Designing a minibinder against the HDG11 START domain

The target is the START domain of the homeobox-leucine zipper protein HDG11 from Arabidopsis thaliana.

Target sequence: SDMDKPIMTGIALTAMEELLRLLQTNEPLWTRTDGCRDILNLGSYENVFPRSSNRGKNQNFRVEASRSSGIVFMNAMALVDMFMDCVKWTELFPSIIAASKTLAVISSGMGGTHEGALHLLYEEMEVLSPLVATREFCELRYCQQTEQGSWIVVNVSYDLPQFVSHSQSYRFPSGCLIQDMPNGYSKVTWVEHIETEEKELVHELYREIIHRGIAFGADRWVTTLQRMCERFAS

Starting binder sequence: MSRRERRRFLRRVLEELMDLVEDGLIDVDDILDVVEKALRELRRRSRDRRRSRDDREEDREEAEIIAEYIEKFREQKERIENS

Structure prediction before any mutation:
């Protein structure tokens, strides 16, 4: 309803502030692994962003968090335009997004620029394959220009009382900073941060891969985006 | 699920993981660590006399399939390193 719009906006702005900090801070929040992949230090994260009791501490829940960056063969405004269109978003991430539907447009943003655009979405995400149960999210997506040629797009779960999900998944502030480059490309830095209930898995190999953060890692998002943008350019 | 169906399913799982490696979506070394761990566990279980003969035989059959795919992942790793 219209009463929820100021609440949604507040959640989105708070999520953007958290995501910006995760995108721009290194140690002690992030530990670098094999050269280009960062894994979140949960202890350090909890010191900076205290949570209310027991959300991330249920014994059946797992937290998956990572950061990665790469060069994408598309400029920042073009990427934002695609990200804020659920059909184009699905085309950019076909191995990740099983379904995406705009539930409401809370703000359309400034003219044709999308700055300040805020959407409420339903999304269903594949882990690795259709053989593993998907994760469902009801989420807010918000974008804003941080400076000339630099954009942030943030996603965060939003609790709709009437929404009944087959998965117990929660997306903490996740998304990316997109920075124009002189050659028409962009540098994209992505953070993915999810909490999910461990459910019966089809095969034990998938459980191990998920526990290592491979399935929903930021690197998967960046690599998929790079590949799909290259296909669009050709 | 029958033993035959479980073996077919395992091959399907491993083929999907190979596809992810070939597409560059998963690091082959990460997959090798996971599947090598699974192989060691299956071999251990196949020798555990507290388990039935049928269960141990099934574990051996699955270990053989995983070992086959470990070689395929190693071949893919060499292809990546040589490209």
């Amino acid at each position: 309803s219209d009463m929820d719009k100021p609440i949604m906006t507040g959640i989105a702005l708070t999520a953007m502030e958290e995501l910006l900090r995760l995108l721009q801070t290194n140690e002690p929040l992030w530990t670098r692994t094999d050269g280009c992949r960062d894994i979140l230090n949960l202890g350090s994260y909890e010191n900076v962003f205290p949570r209310s009791s027991n959300r991330g501490k249920n014994q059946n829940f797992r937290v998956e968090a990572s950061r990665s960056s790469g060069i994408v063969f598309m400029n920042a405004m073009a990427l934002v335009d695609m990200f804020m269109d659920c059909v184009k978003w699905t085309e950019l991430f076909p191995s990740i997004i099983a379904a995406s539907k705009t539930l409401a447009v809370i703000s359309s943003g400034m003219g044709g620029t999308h700055e300040g655009a805020l959407h409420l979405l339903y999304e269903e995400m594949e882990v690795l394959s259709p053989l593993v149960a998907t994760r469902e999210f009801c989420e807010l997506r918000y974008c804003q220009q941080t400076e000339q040629g630099s954009w942030i797009v943030v996603n965060v779960s939003y609790d709709l009382p009437q929404f009944v999900s087959h998965s117990q998944s929660y997306r903490f502030p996740s998304g990316c900073l997109i920075q124009d480059m002189p050659n028409g490309y962009s540098k994209v830095t992505w953070v993915e941060h999810i909490e999910t209930e461990e459910k019966e898995l089809v095969h034990e190999l998938y459980r191990e891969i998920i526990h290592r953060g491979i399935a929903f890692g930021a690197d998967r998002w960046v690599t998929t985006l790079q590949r799909m943008c290259e296909r669009f350019a050709s | 699920m029958s033993r035959r169906e479980r073996r077919r399913f395992l091959r399907r799982v491993l083929e999907e993981l190979m596809d992810l490696v070939e597409d560059g979506l998963i690091d082959v070394d990460d997959i090798l660590d996971v599947v090598e761990k699974a192989l060691r566990e299956l071999r251990r279980r196949s020798r555990d006399r507290r388990r039935s003969r049928d269960d141990r035989e099934e574990d051996r059959e699955e270990a053989e399939i995983i070992a086959e795919y470990i070689e395929k992942f190693r071949e893919q790793k060499e292809r990546i390193e040589n490209s």

All structures and binding outcomes here are computer predictions, not measurements.

Step 1. Q: Does the binder gain or lose affinity with the replacement L17K? A: It is predicted to lose affinity, so the starting design remains the baseline. L17, in the binder's first helix, rests against the target's L128 and I209. With lysine there, the binder cannot be placed on the target with confidence. A charged group is probably a poor partner for those two hydrophobic side chains.

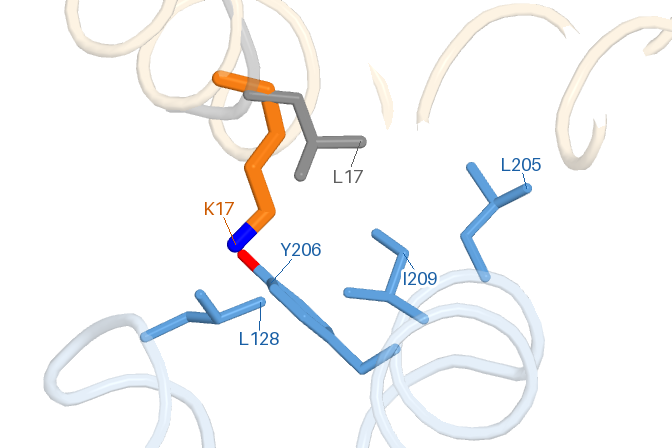
L17K laid onto the earlier pose near target L128, L205, Y206 and I209, with the old side chain gray, the new one orange and target residues blue. Here and below, any dashes link polar atoms that lie close in one sampled model; only those that persist from model to model count as bonds in the text.

Step 2. Q: What's the likely effect of L25D? A: Likely a large gain in binding, and this variant becomes the baseline. In the loop after the binder's first helix, leucine lies against target T224 and R227. Aspartate instead forms a hydrogen bond to target S95 and a salt bridge with target R220, which suggests that it finds polar partners leucine cannot use. The first helix also adjusts: V13 picks up target L205, L17 picks up target Y206, and L10 lets go of target H203.

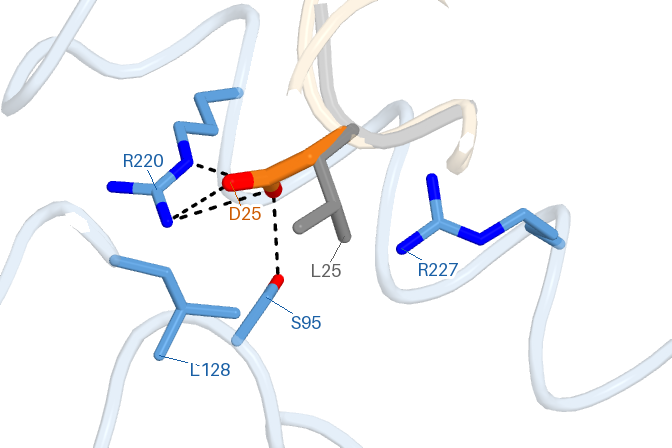
L25D, with the old binder laid onto the new pose, near target S95, L128, R220 and R227.

Step 3. Q: Is binding better after V34D, or not? A: Not. It is predicted to be far worse, so valine stays. V34, in the binder's second helix, nestles against target E208, I209 and R212, while the aspartate variant has no reliable placement. Despite the nearby arginine, aspartate probably gives up hydrophobic contact with I209 and is repelled by E208.

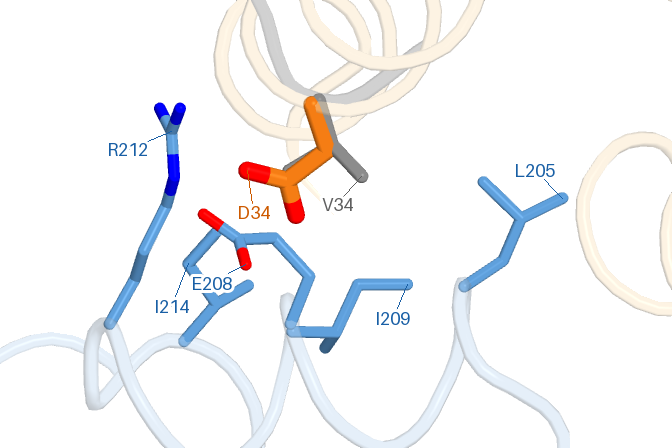
V34D laid onto the earlier pose near target L205, E208, I209, R212 and I214.

Step 4. Q: Does E16A raise, lower or preserve binding? A: It lowers predicted binding sharply and is dropped. In the baseline, E16 reaches from the first helix to form hydrogen bonds with target S129 and Y206 while leaning on target L131. Alanine only grazes all three. The likely cause is that a methyl group has neither the reach nor the oxygen atoms to accept those bonds.

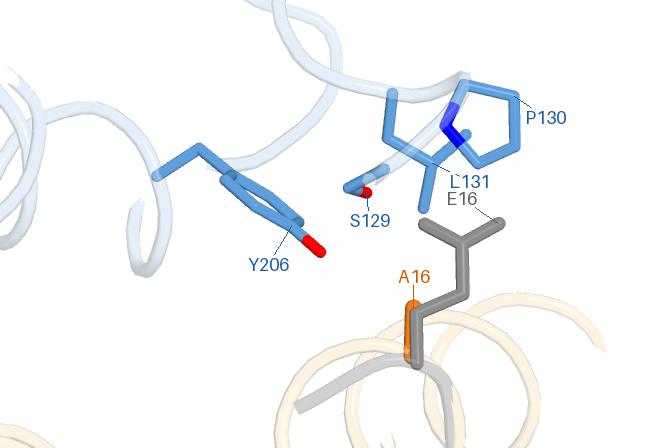
E16A beside target S129, P130, L131 and Y206.

Step 5. Q: Is I26F good or bad news for binding? A: Good news: predicted binding improves, and the baseline is now L25D/I26F. Isoleucine in the binder's loop contacts only target I214, whereas phenylalanine spans V127, I209, I214 and A215. The larger ring seems to cover this hydrophobic patch more fully. Binder K37 also gains contact with target E208, and the improvement comes even though binder D25 loses its salt bridge to target R220.

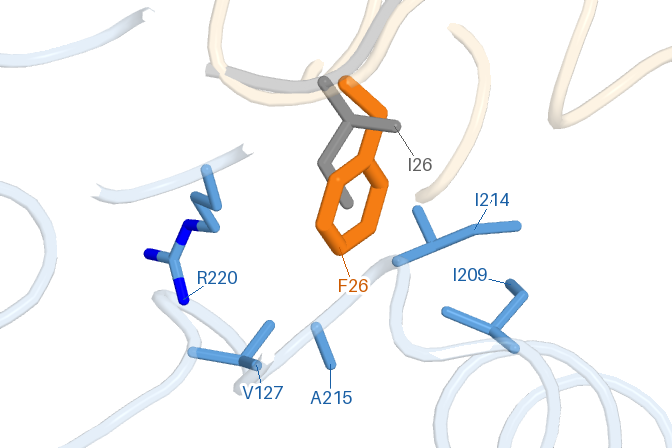
I26F among target V127, I209, I214, A215 and R220.

Step 6. Q: Is D55R favourable or unfavourable for binding? A: Neither; it looks neutral in the prediction, and the baseline stands. Position 55 is in the binder's third helix, where neither side chain makes lasting contact with the target. That is presumably why even a charge reversal matters so little.

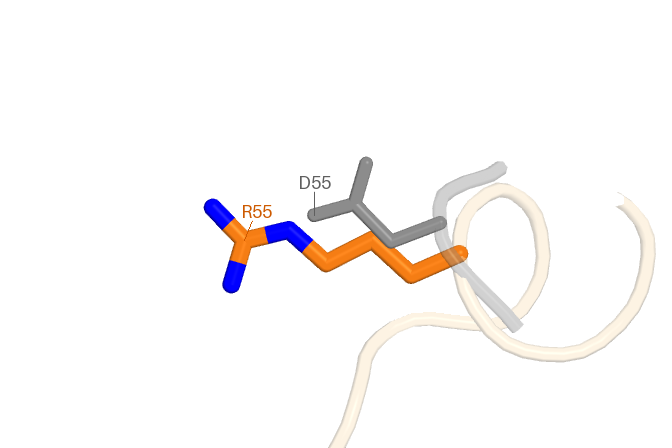
D55R, with no target residue close enough to draw.

Step 7. Q: Does the L10T variant gain or lose affinity compared with the baseline? A: Neither; predicted affinity is conserved, and leucine stays. L10, in the first helix, only brushes target H203 and L205. Threonine settles against H203 and forms a hydrogen bond with it. That bond may do little more than replace the ones both groups would otherwise make with water.

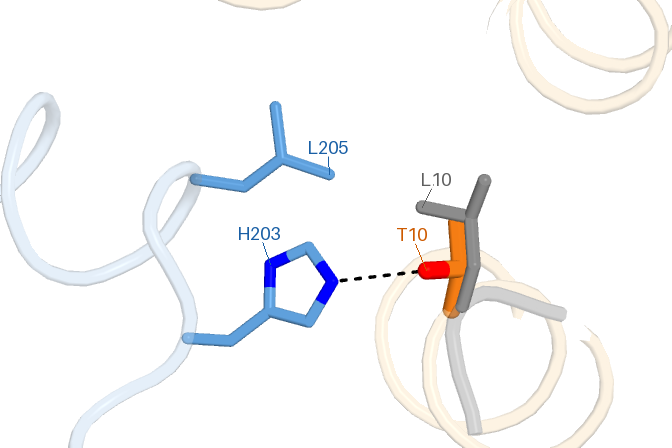
L10T beside target H203 and L205.

Step 8. Q: What's the likely effect of D33L? A: Likely no real change, and it is not carried forward. D33, in the second helix, forms a salt bridge with target R212 in the starting design but hardly reaches it in the current baseline. Leucine is just as peripheral, so there seems to be little at stake here. Binder V34 also loses contact with R212, at no evident cost.

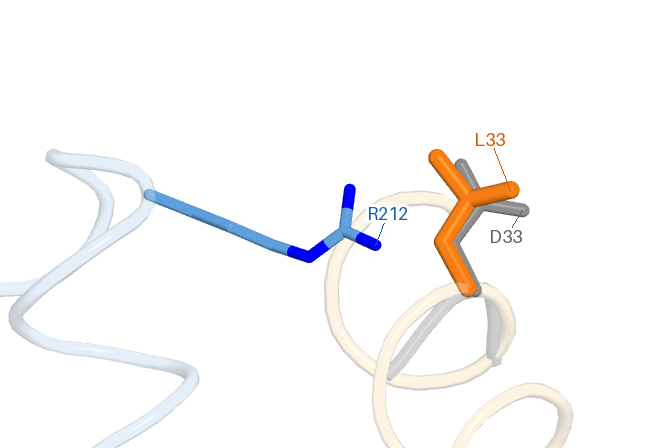
D33L beside target R212.

Step 9. Q: Is binding better after L17I, or not? A: Not better; it is predicted to be about the same, so L17 remains. Isoleucine keeps leucine's contacts with target Y206 and I209 and adds L205, while binder D25 regains its salt bridge to target R220. Taken with step 1, this suggests that hydrophobic character matters more at position 17 than the exact branching.

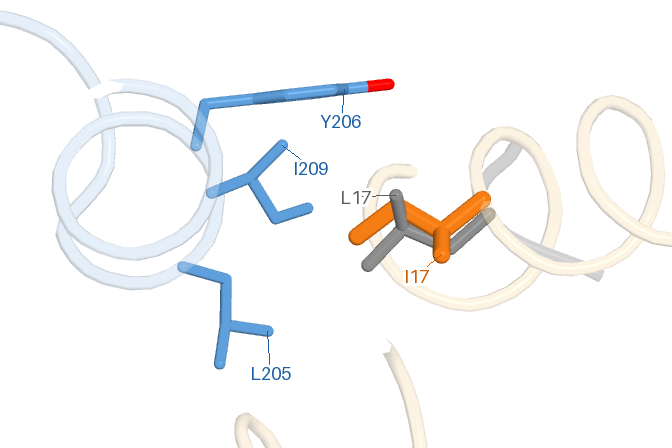
L17I against target L205, Y206 and I209.

Step 10. Q: Does V13F raise, lower or preserve binding? A: It lowers modelled binding by a wide margin, and valine is kept. V13, in the first helix, sits against target H203, L205 and Y206, and phenylalanine trades H203 for I209. Binder M1 and R6 now reach target V202, and binder L10 meets H203. However, binder F9 loses H203, L14 loses L205, and E16 loses its hydrogen bond to Y206. The ring appears too bulky for the site, pushing its neighbours off their partners.

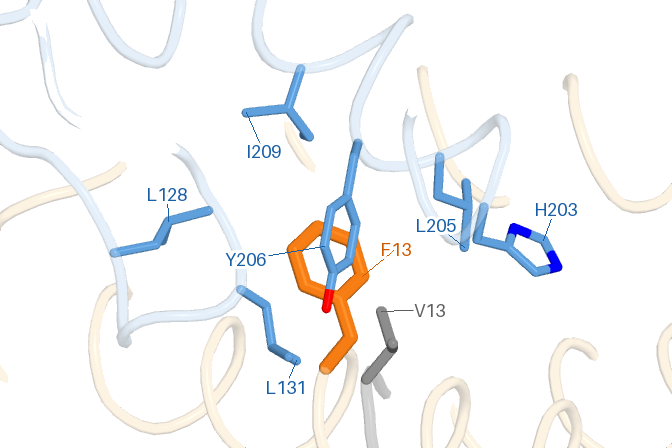
V13F among target L128, L131, H203, L205, Y206 and I209.

Step 11. Q: Is V34F good or bad news for binding? A: Bad news: predicted binding is far weaker, and the replacement is discarded. Valine fits against target E208, I209 and R212, but phenylalanine leaves the binder without a dependable bound position. Since aspartate also fares badly, this site probably calls for a side chain that is both small and nonpolar.

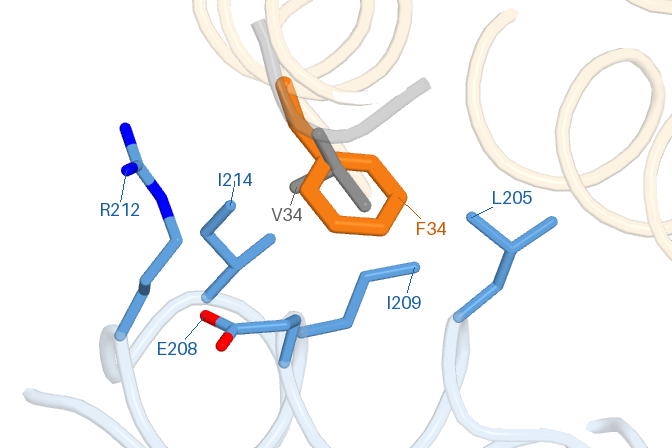
V34F laid onto the earlier pose near target L205, E208, I209, R212 and I214.

Step 12. Q: Is L20Q favourable or unfavourable? A: Neither; computed binding holds steady, and the baseline keeps leucine. Late in the first helix, L20 touches target L128, while glutamine instead forms a hydrogen bond to target Y206. The polar contact may roughly repay the hydrophobic one it replaces.

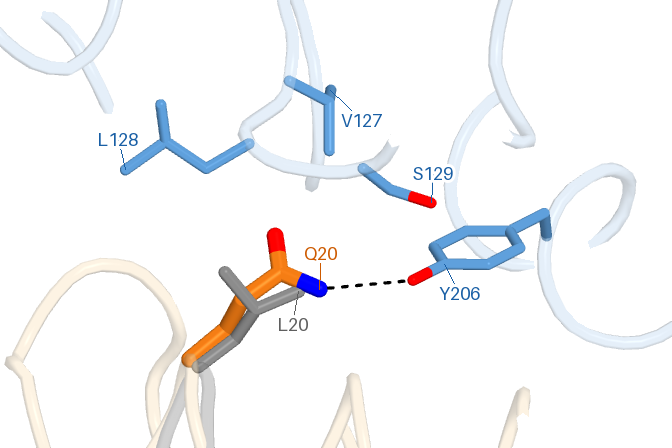
L20Q near target V127, L128, S129 and Y206.

Step 13. Q: Does the D25W variant gain or lose affinity? A: Neither; affinity is expected to be conserved, so D25 stays. Tryptophan exchanges the loop's hydrogen bond to target S95 for broad contact with P94, S95, L128, R227 and M228. Binder D23 gains a backbone hydrogen bond to target R227, while binder F26 picks up target R220 but loses I209 and A215. These gains and losses may cancel, and a negative charge does not seem essential at position 25.

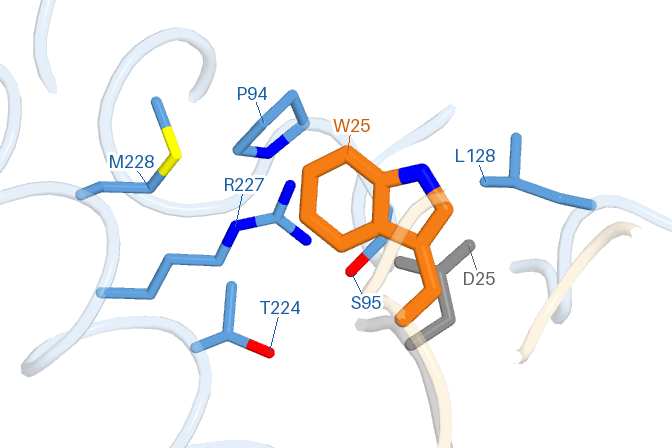
D25W among target P94, S95, L128, T224, R227 and M228.

Step 14. Q: What's the likely effect of R12M? A: Likely no real change, and the baseline is retained. R12, in the first helix, skims target P130 and L131, and methionine skims only L131. The position seems too marginal to matter much. Binder F26 loses contact with target A215 without a clear penalty.

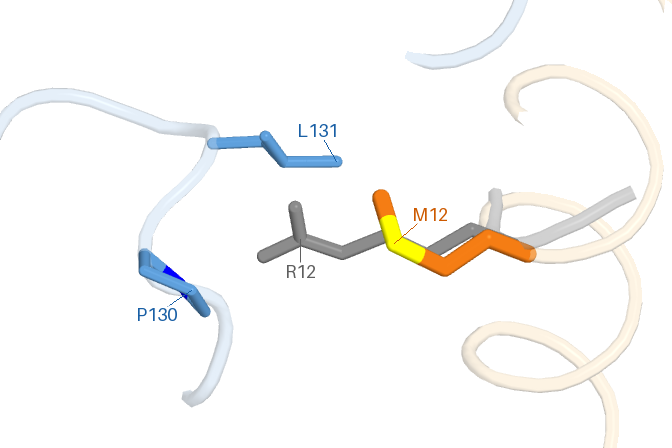
R12M beside target P130 and L131.

Step 15. Q: With F26 now in the baseline, is binding better after E16A, or not? A: Not. It is predicted to be worse, and glutamate stays. Alanine again gives up the hydrogen bonds to target S129 and Y206 and most of the contact with L131. Elsewhere, binder L20 gains target V127, binder D25 regains its bridge to target R220, and binder K37 loses its packing against target E208. A loss on two different baselines strengthens the inference that the glutamate's own contacts matter.

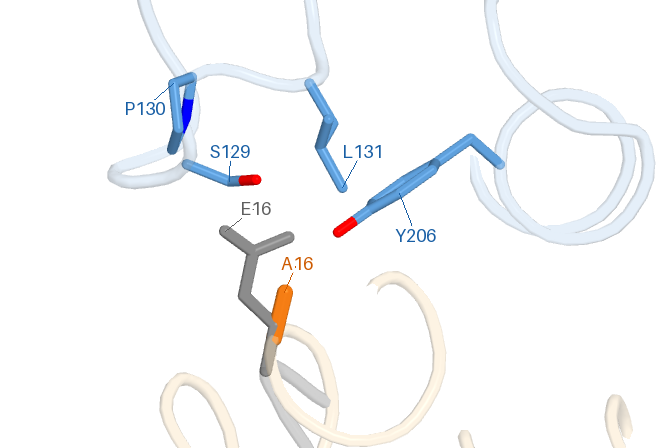
E16A near target S129, P130, L131 and Y206.

Step 16. Q: Does R79K raise, lower or preserve binding? A: It preserves predicted binding and is not adopted. This third-helix replacement keeps the positive charge, and neither residue has a stable contact with the target. Binder L20 loses touch with target L128, a shift that nothing at position 79 directly explains.

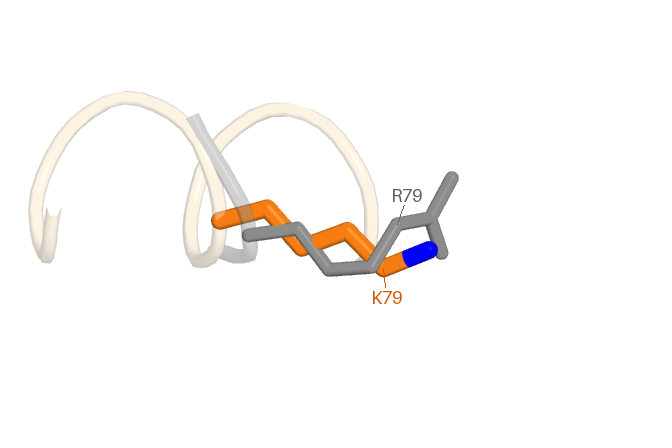
R79K, with no target residue near enough to show.

Step 17. Q: Is L10F good or bad news for binding? A: Neither, according to the prediction, so the baseline is unchanged. Phenylalanine lies against target H203 and L205, which leucine scarcely reaches. As with threonine, closer contact brings no clear benefit, suggesting that this first-helix position is tolerant but contributes little.

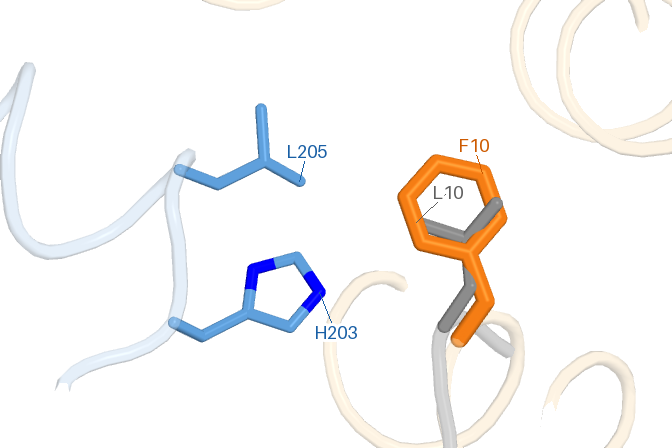
L10F against target H203 and L205.

The best design overall is L25D/I26F. It is predicted to bind far better than the starting design, and its interface is modelled with confidence.

Final binder sequence: MSRRERRRFLRRVLEELMDLVEDGDFDVDDILDVVEKALRELRRRSRDRRRSRDDREEDREEAEIIAEYIEKFREQKERIENS

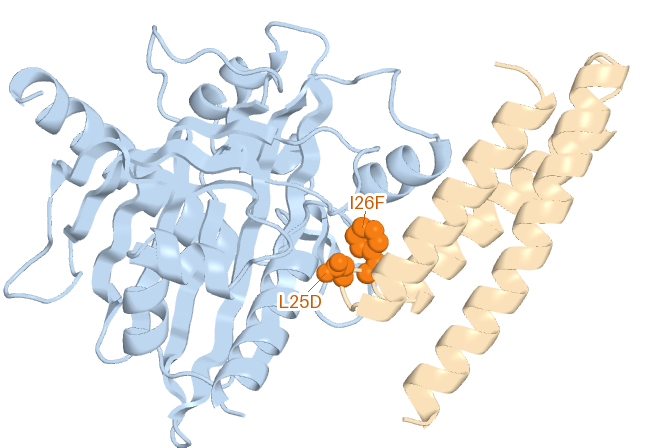
The whole final complex, with the target pale blue, the binder pale orange and the L25D/I26F side chains as orange spheres.

So what does this target want from a binder? The predictions favour a hydrophobic face laid against the target's L205, Y206 and I209, carried by binder V13, L17 and V34. Keep positions 13 and 34 small and nonpolar, and use leucine or isoleucine at 17. Beside them, keep glutamate at 16 to accept hydrogen bonds from target S129 and Y206.

In the binder's loop, the predictions favour phenylalanine at 26, covering target V127, I209, I214 and A215. At 25, aspartate does far better than leucine, and tryptophan does about as well as aspartate; both reach target S95. Binder F9, L14, G24 and I31 also contact the target, and binder D30 and K37 form salt bridges with target R37 and E208 respectively, though no step tests these positions.

The replacements to avoid, on these predictions, are a charge at 17 or 34, a bulky ring at 13 or 34, and trimming 16 to alanine. Those tried at 10, 12, 20, 33, 55 and 79 leave predicted binding about the same, even when they add a contact.